The target is a bacterial HTH asnC-type domain-containing protein.

Target sequence: MDRTDRQLLTLLQQDATQSYVALGQAVGLSGGTVHERVRKLRERGVIRRTTVDVDPAAVGKAVAAFVLIEANAWMGDPPTARALAELPWVQEAHVVAGAASVLVKVRAGSPEELQAVLKRLYGIAGVTGTQTIVVLETFFERPVDTGE

Starting binder sequence: MSRDERRRERRRAVARFFERFMRELDELERGGKVSRSEANRLFSEHQVVFRYDPDDDEFNRLNIRMDMQLAAAYRALRRAARRQ

Structure prediction before any mutation:
Amino acid sequence: MDRTDRQLLTLLQQDATQSYVALGQAVGLSGGTVHERVRKLRERGVIRRTTVDVDPAAVGKAVAAFVLIEANAWMGDPPTARALAELPWVQEAHVVAGAASVLVKVRAGSPEELQAVLKRLYGIAGVTGTQTIVVLETFFERPVDTGE
Amino acid sequence: MSRDERRRERRRAVARFFERFMRELDELERGGKVSRSEANRLFSEHQVVFRYDPDDDEFNRLNIRMDMQLAAAYRALRRAARRQ
């Protein structure tokens, strides 16, 4: 992946609705050349998907929490990943080093909803405990730096 | 001391803490201005990592309600400060 590809990724992360012609003007390429570069970036999995960023408060999910999941067994397996992926409240799930086995980020709009999520997490095979840290404020969330 | 007594005492402690927090917050709001240092102190004193107890739904519910009210209060205070 060359410098031009990194520039295209940066521009697409800012606004993925730009035309290939507009992107080409920004990086000094034809729209057709940009189209082909973007196609290859998708084919190789560098661009995983194109989505929108939704305000969680606007959809009634104003509260974020991080949950550390403790386990008495290895949690980095496909059944654990599937169990977590089936919970729509779970926005992120990570196997982590240290005493805790998994770190998840969850979104909820009510105490009842968050309690239901925590009950479901505790029900995953091998889980021995959970610790919850409710987010007071998110200063920012942003895409990965593409490093040009 | 029995497990049931320990659980009841723990739940009472959470409830008393939350009631004191809500009173302090109301006093700050009634004062018309929210001092940045007072707000920071109030929220830093209540920063608690909550450990879920699968055998005590009431304890879990109280902690969750407290934490979500803290988050809502924090956001409300930050919005008010930006509008001054």

All structures and effects on binding described here are computed predictions, not measurements.

## Candidate 1: Phe50Ile

Problem: Position 50 lies in the binder's strand. What does Phe50Ile, which trades an aromatic ring for a branched aliphatic side chain, do to the starting design?

Solution: Predicted affinity stays about the same. The starting design has no reliably modelled position on the target, so there are no earlier contacts to compare. In the candidate, Ile50 lies against target Thr132 and their backbones share a hydrogen bond, but this brings no overall advantage. The starting sequence remains the working design.

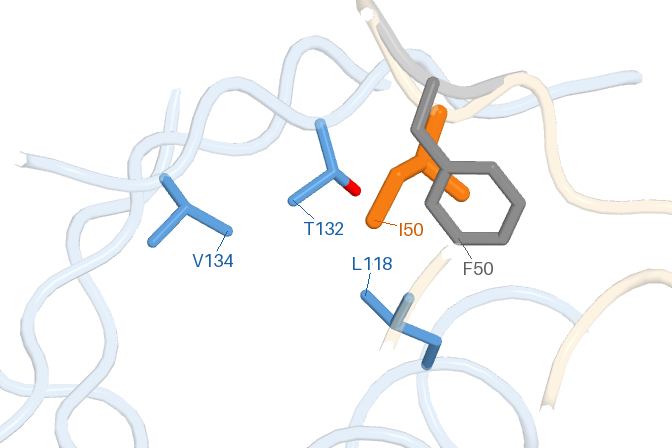
Phe50Ile near target Leu118, Thr132 and Val134, with the old side chain in gray, the new one in orange and target residues in blue. Each close-up shows one of several predicted models, with close polar atoms joined by dashes; the text follows the consensus of the predictions, so the two can differ.

## Candidate 2: Ala71Lys

Problem: Ala71Lys puts a long, positively charged side chain on the binder's third helix. How does the prediction respond?

Solution: Computed binding is essentially unchanged. Lys71 forms a hydrogen bond to the backbone of target Ala62 and rests against target Leu136. Lysine can do both because its amino group sits at the end of a hydrocarbon chain, yet plausible contacts alone do not guarantee a gain. The substitution is not kept.

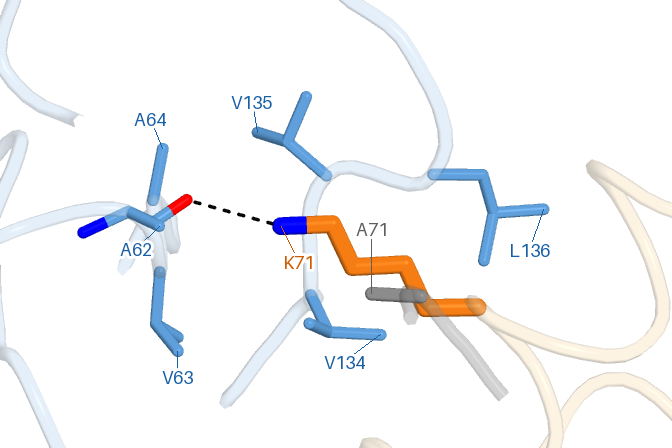
Ala71Lys with target residues including Ala62, Val63 and Leu136.

## Candidate 3: Phe43Lys

Problem: In the binder's second helix, Phe43Lys exchanges a hydrophobic ring for a flexible, charged chain. What follows?

Solution: Predicted affinity falls. Neither version can be placed on the target with confidence, so contacts cannot explain the drop. Losing hydrophobic surface could affect either the interface or the binder's own fold. Phe43 stays.

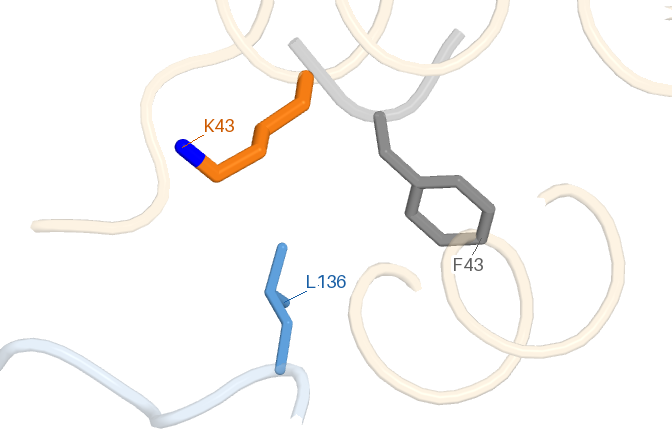
Phe43Lys beside target Leu136.

## Candidate 4: Met68Arg

Problem: Met68Arg keeps a long side chain on the binder's third helix but gives it a positive charge. Which way does computed binding move, if at all?

Solution: It goes down. The binding arrangement is uncertain both before and after, so no specific contact can be blamed. One possibility is that this position faces surroundings that cannot repay the cost of pulling a charge out of water. The working design is still the starting sequence.

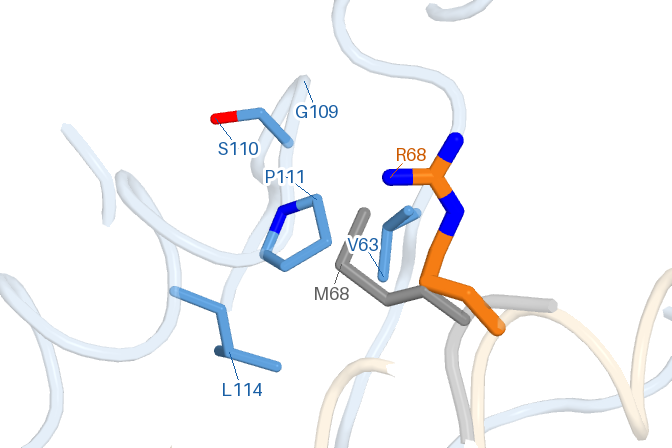
Met68Arg with target Val63, Gly109, Ser110, Pro111 and Leu114.

## Candidate 5: Met68Phe

Problem: At the same position, Met68Phe replaces the flexible methionine with a rigid aromatic ring. What is the effect?

Solution: The substitution is predicted to boost binding. The binder now takes up a well-defined position, with Phe68 nestled against target Val63, Ala108, Gly109, Ser110, Pro111 and Leu114. These residues form a largely nonpolar patch where strands, a loop and the start of a helix meet. A broad ring probably covers it well while giving up less flexibility than methionine would. Phe68 enters the working design.

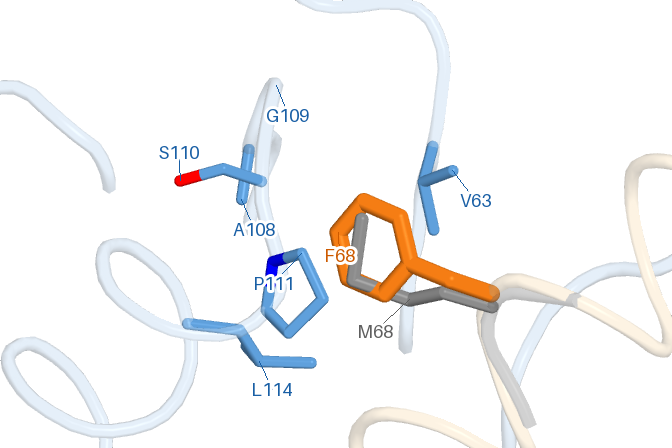
Met68Phe with target Val63, Ala108, Gly109, Ser110, Pro111 and Leu114.

## Candidate 6: Tyr52Leu

Problem: What happens when Tyr52Leu places a smaller, purely aliphatic side chain in the binder's strand?

Solution: Computed binding goes down. Tyr52 lies against Leu118, Lys119 and Tyr122 on a target helix, while its backbone forms a hydrogen bond with that of target Thr130. With leucine, the whole binder loses its dependable placement. The tyrosine seems to tie the strand pairing to the neighbouring helix, a job for which leucine may lack the reach and flat surface. Tyr52 is retained.

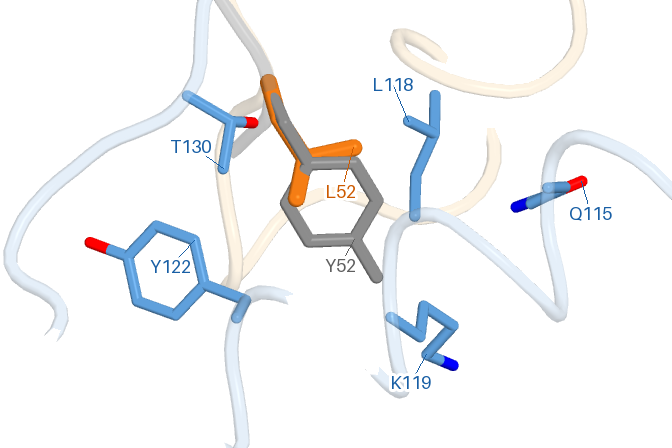
Tyr52Leu with target Gln115, Leu118, Lys119, Tyr122 and Thr130.

## Candidate 7: Ile64Thr

Problem: Ile64Thr makes a branched side chain on the binder's third helix smaller and more polar. How does the candidate fare?

Solution: Predicted affinity rises. Ile64 touches target Pro111, Leu114, Gln115 and Leu118. Threonine gives up Leu118, keeps the others and adds a hydrogen bond to the backbone of Pro111. Binder Asn60 also comes into contact with target Gln115. The likely lesson is that a hydroxyl can pay its way among nonpolar neighbours when a backbone partner is within reach. Thr64 is carried forward.

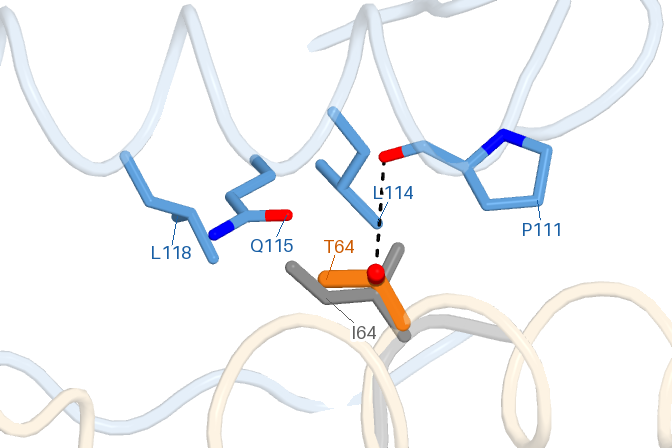
Ile64Thr with target Pro111, Leu114, Gln115 and Leu118.

## Candidate 8: Phe50Ile

Problem: The working design now carries Phe68 and Thr64. What does the strand substitution Phe50Ile do in this setting?

Solution: Here it is predicted to diminish binding. Phe50 contacts target Leu118 and Thr132 and shares a backbone hydrogen bond with Thr132. Ile50 only grazes target Thr130, Gln131 and Thr132, losing both the hydrogen bond and Leu118. The same substitution may have been neutral earlier because there was no settled interface to disturb. Phe50 stays.

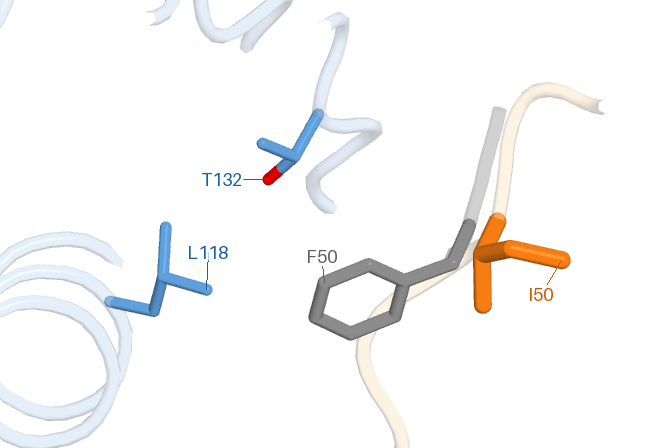
Phe50Ile beside target Leu118 and Thr132.

## Candidate 9: Asp56Ser

Problem: Asp56Ser removes a negative charge from the loop between the binder's strand and third helix. Does it matter?

Solution: Yes, predicted affinity falls. Neither residue keeps up any contact with the target, so the interface offers no direct explanation. Aspartate just ahead of a helix often stabilizes its first turn, though that is only a guess here. The working design keeps Asp56.

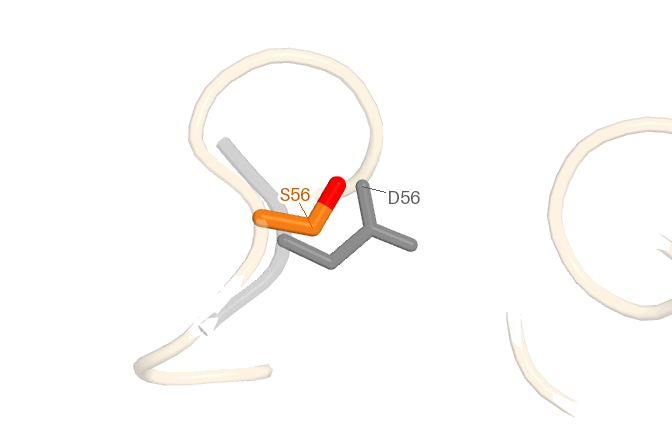
Asp56Ser, with no target residue near enough to be drawn.

## Candidate 10: Arg61Ala

Problem: Arg61Ala cuts a long, charged side chain on the binder's third helix back to a methyl group. What is the result?

Solution: Computed binding holds roughly steady. Arginine and alanine each just brush target Gln115, which suggests that this side chain contributes little to the interface. With nothing gained, Arg61 remains.

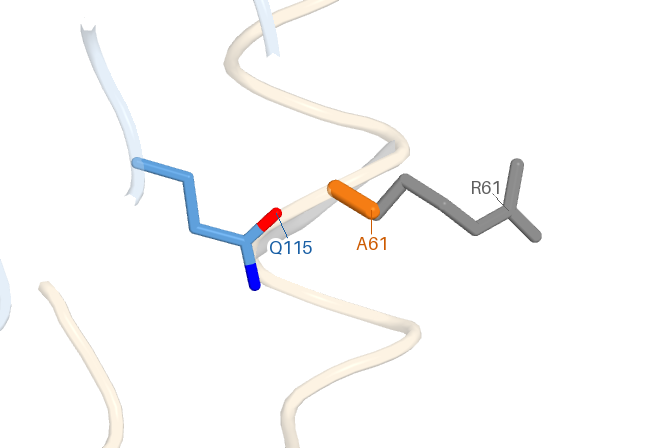
Arg61Ala beside target Gln115.

## Candidate 11: Phe68Ile

Problem: Phe68Ile keeps this third-helix position hydrophobic but changes its size and shape. How does it compare with the working design?

Solution: Predicted affinity drops. Ile68 still reaches target Val63, Ser110 and Pro111, but loses the ring's contacts with Ala108, Gly109 and Leu114. A new contact between binder Ala71 and target Val63 does not make up the difference. Hydrophobicity alone appears insufficient without the breadth to span the patch. Phe68 is kept.

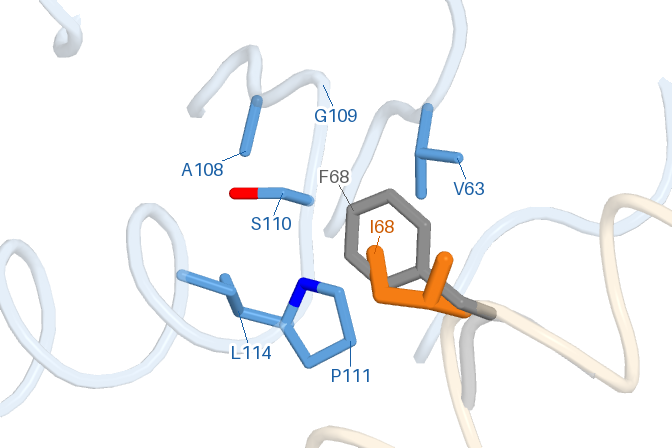
Phe68Ile with target Val63, Ala108, Gly109, Ser110, Pro111 and Leu114.

## Candidate 12: Phe68Glu

Problem: What does a negative charge do at the same binder position, in Phe68Glu?

Solution: Computed binding goes down sharply. Where the ring sat against target Val63, Leu114 and the stretch from Ala108 to Pro111, glutamate leaves no trustworthy arrangement of the complex at all. It probably both uncovers the patch and resists burial there. Together with Met68Arg, this suggests that neither charge suits the site. The substitution is discarded.

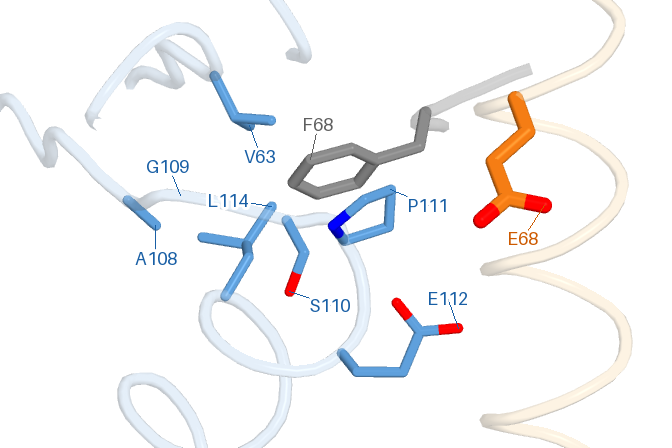
Phe68Glu with target residues including Val63, Pro111, Glu112 and Leu114.

## Candidate 13: Ala71Val

Problem: Ala71Val adds a little nonpolar bulk one helical turn beyond binder Phe68. What does the prediction show?

Solution: Computed binding goes up. Alanine only skims target Val63, Val135 and Leu136, whereas valine sits firmly against Val63. Since Phe68 also touches Val63, the valine plausibly extends the same hydrophobic cluster. Lysine reached other partners without a gain, although it was tried in a different background. Val71 joins the working design.

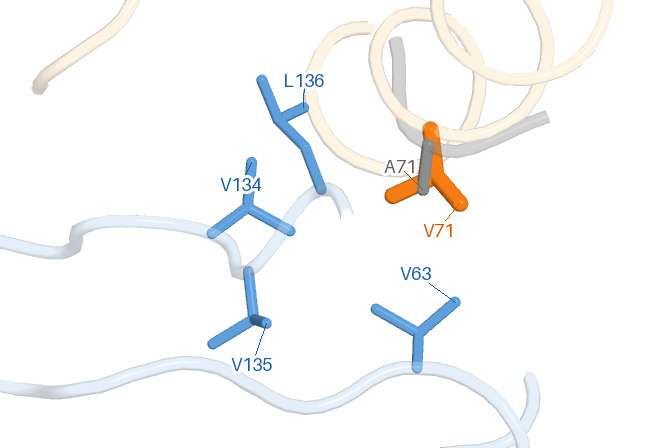
Ala71Val with target Val63, Val134, Val135 and Leu136.

## Candidate 14: Val48Leu

Problem: In the loop leading into the binder's strand, Val48Leu lengthens a hydrophobic side chain. What comes of it?

Solution: Predicted affinity rises. Local contacts do not account for this, as both residues make only glancing contact with target Thr132. Elsewhere, binder Leu70 now meets target Leu136, so a small shift in the binder's packing or seating may be responsible. Leu48 is carried forward.

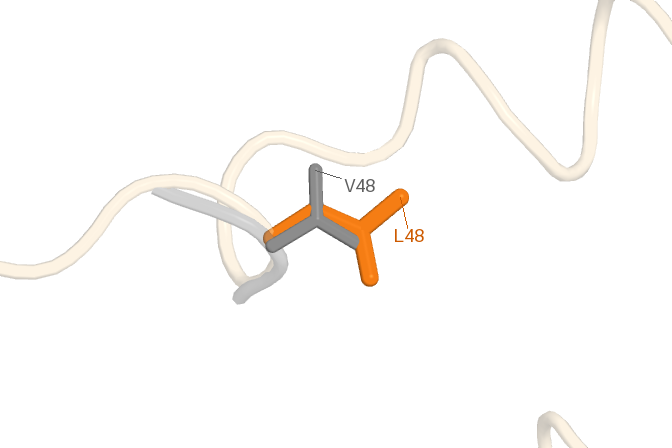
Val48Leu, with no target residue close enough to appear.

## Candidate 15: Asp67Ala

Problem: Asp67Ala replaces an acidic side chain on the binder's third helix with a small nonpolar one. How does the candidate do?

Solution: It is predicted to boost binding. Both residues lie against target Val134, so the partner is the same and the chemistry differs. A methyl group probably suits this hydrophobic neighbour better than a carboxylate that prefers water. Binder Tyr52 also changes its hydrogen bonding to target Thr130, which is no longer backbone to backbone. Ala67 enters the working design.

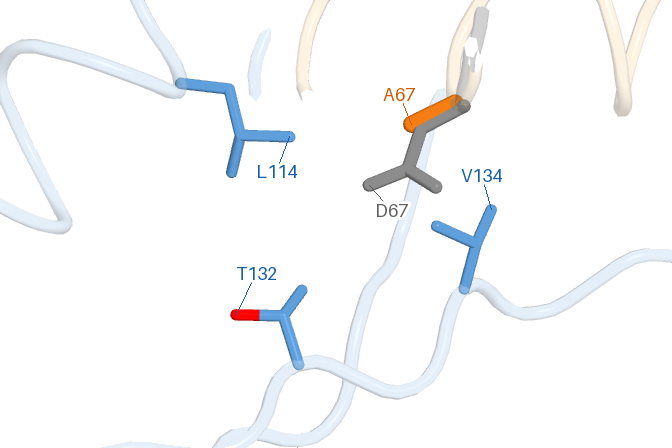
Asp67Ala with target Leu114, Thr132 and Val134.

## Candidate 16: Phe50Ile

Problem: With Val71, Leu48 and Ala67 added to the working design, what does Phe50Ile do in the strand?

Solution: Predicted affinity falls. This time Ile50 preserves both the contact and the backbone hydrogen bond with target Thr132, but it again misses Leu118. Hydrogen bonds from binder Tyr52 to target Thr130 and from binder Asp57 to target Gln115 also disappear. Leu118 is lost in both candidates where this substitution does worse, which suggests that the ring's reach to the target helix matters once the interface is established. Phe50 stays.

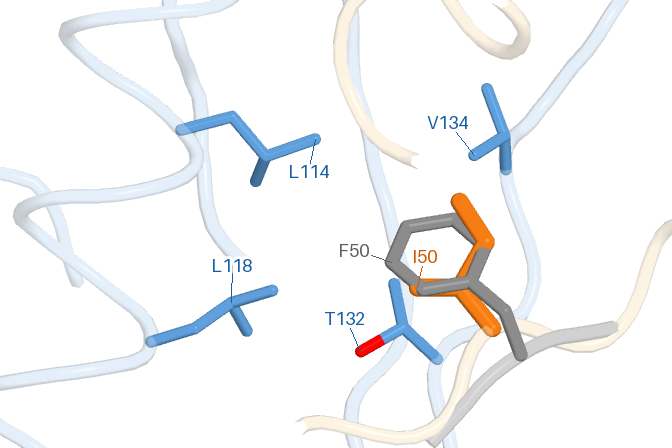
Phe50Ile with target Leu114, Leu118, Thr132 and Val134.

## The resulting design

The best design overall is Val48Leu + Ile64Thr + Asp67Ala + Met68Phe + Ala71Val. Its predicted binding is far better than that of the start, and its interface is modelled with confidence.

Final binder sequence: MSRDERRRERRRAVARFFERFMRELDELERGGKVSRSEANRLFSEHQLVFRYDPDDDEFNRLNTRMAFQLVAAYRALRRAARRQ

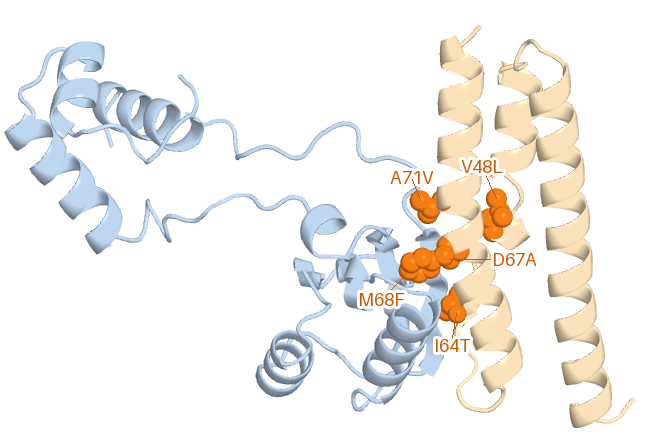
The whole final complex, with the target in pale blue, the binder in pale orange and the side chains that differ from the start as orange spheres.

## What this target wants

The predictions favor a binder that combines a helix lying on the target's nonpolar surface with a short strand paired near target Thr132. On the helix, they favor a broad aromatic ring at position 68, covering target Val63, Leu114 and Ala108 through Pro111. Compact side chains do well around it: threonine at 64 to bond with the backbone of target Pro111, alanine at 67 against target Val134, and valine at 71 against target Val63. On the strand, the aromatic Phe50 and Tyr52 are preferred, apparently because they reach the target helix around Leu118. Leucine is favored over valine at binder position 48, perhaps indirectly.

In the final model, binder Phe43, Leu70 and Tyr74 also gather around target Leu136. Salt bridges join binder Arg51, Arg65 and Arg78 to target Glu70, Glu112 and Glu137 respectively, although no candidate tests their worth.

The predictions argue against either charge at binder position 68, aspartate at 67, and smaller aliphatic replacements for the rings at 50, 52 and 68. They also disfavor lysine at 43 and serine at 56, even though the latter position has no lasting contact with the target.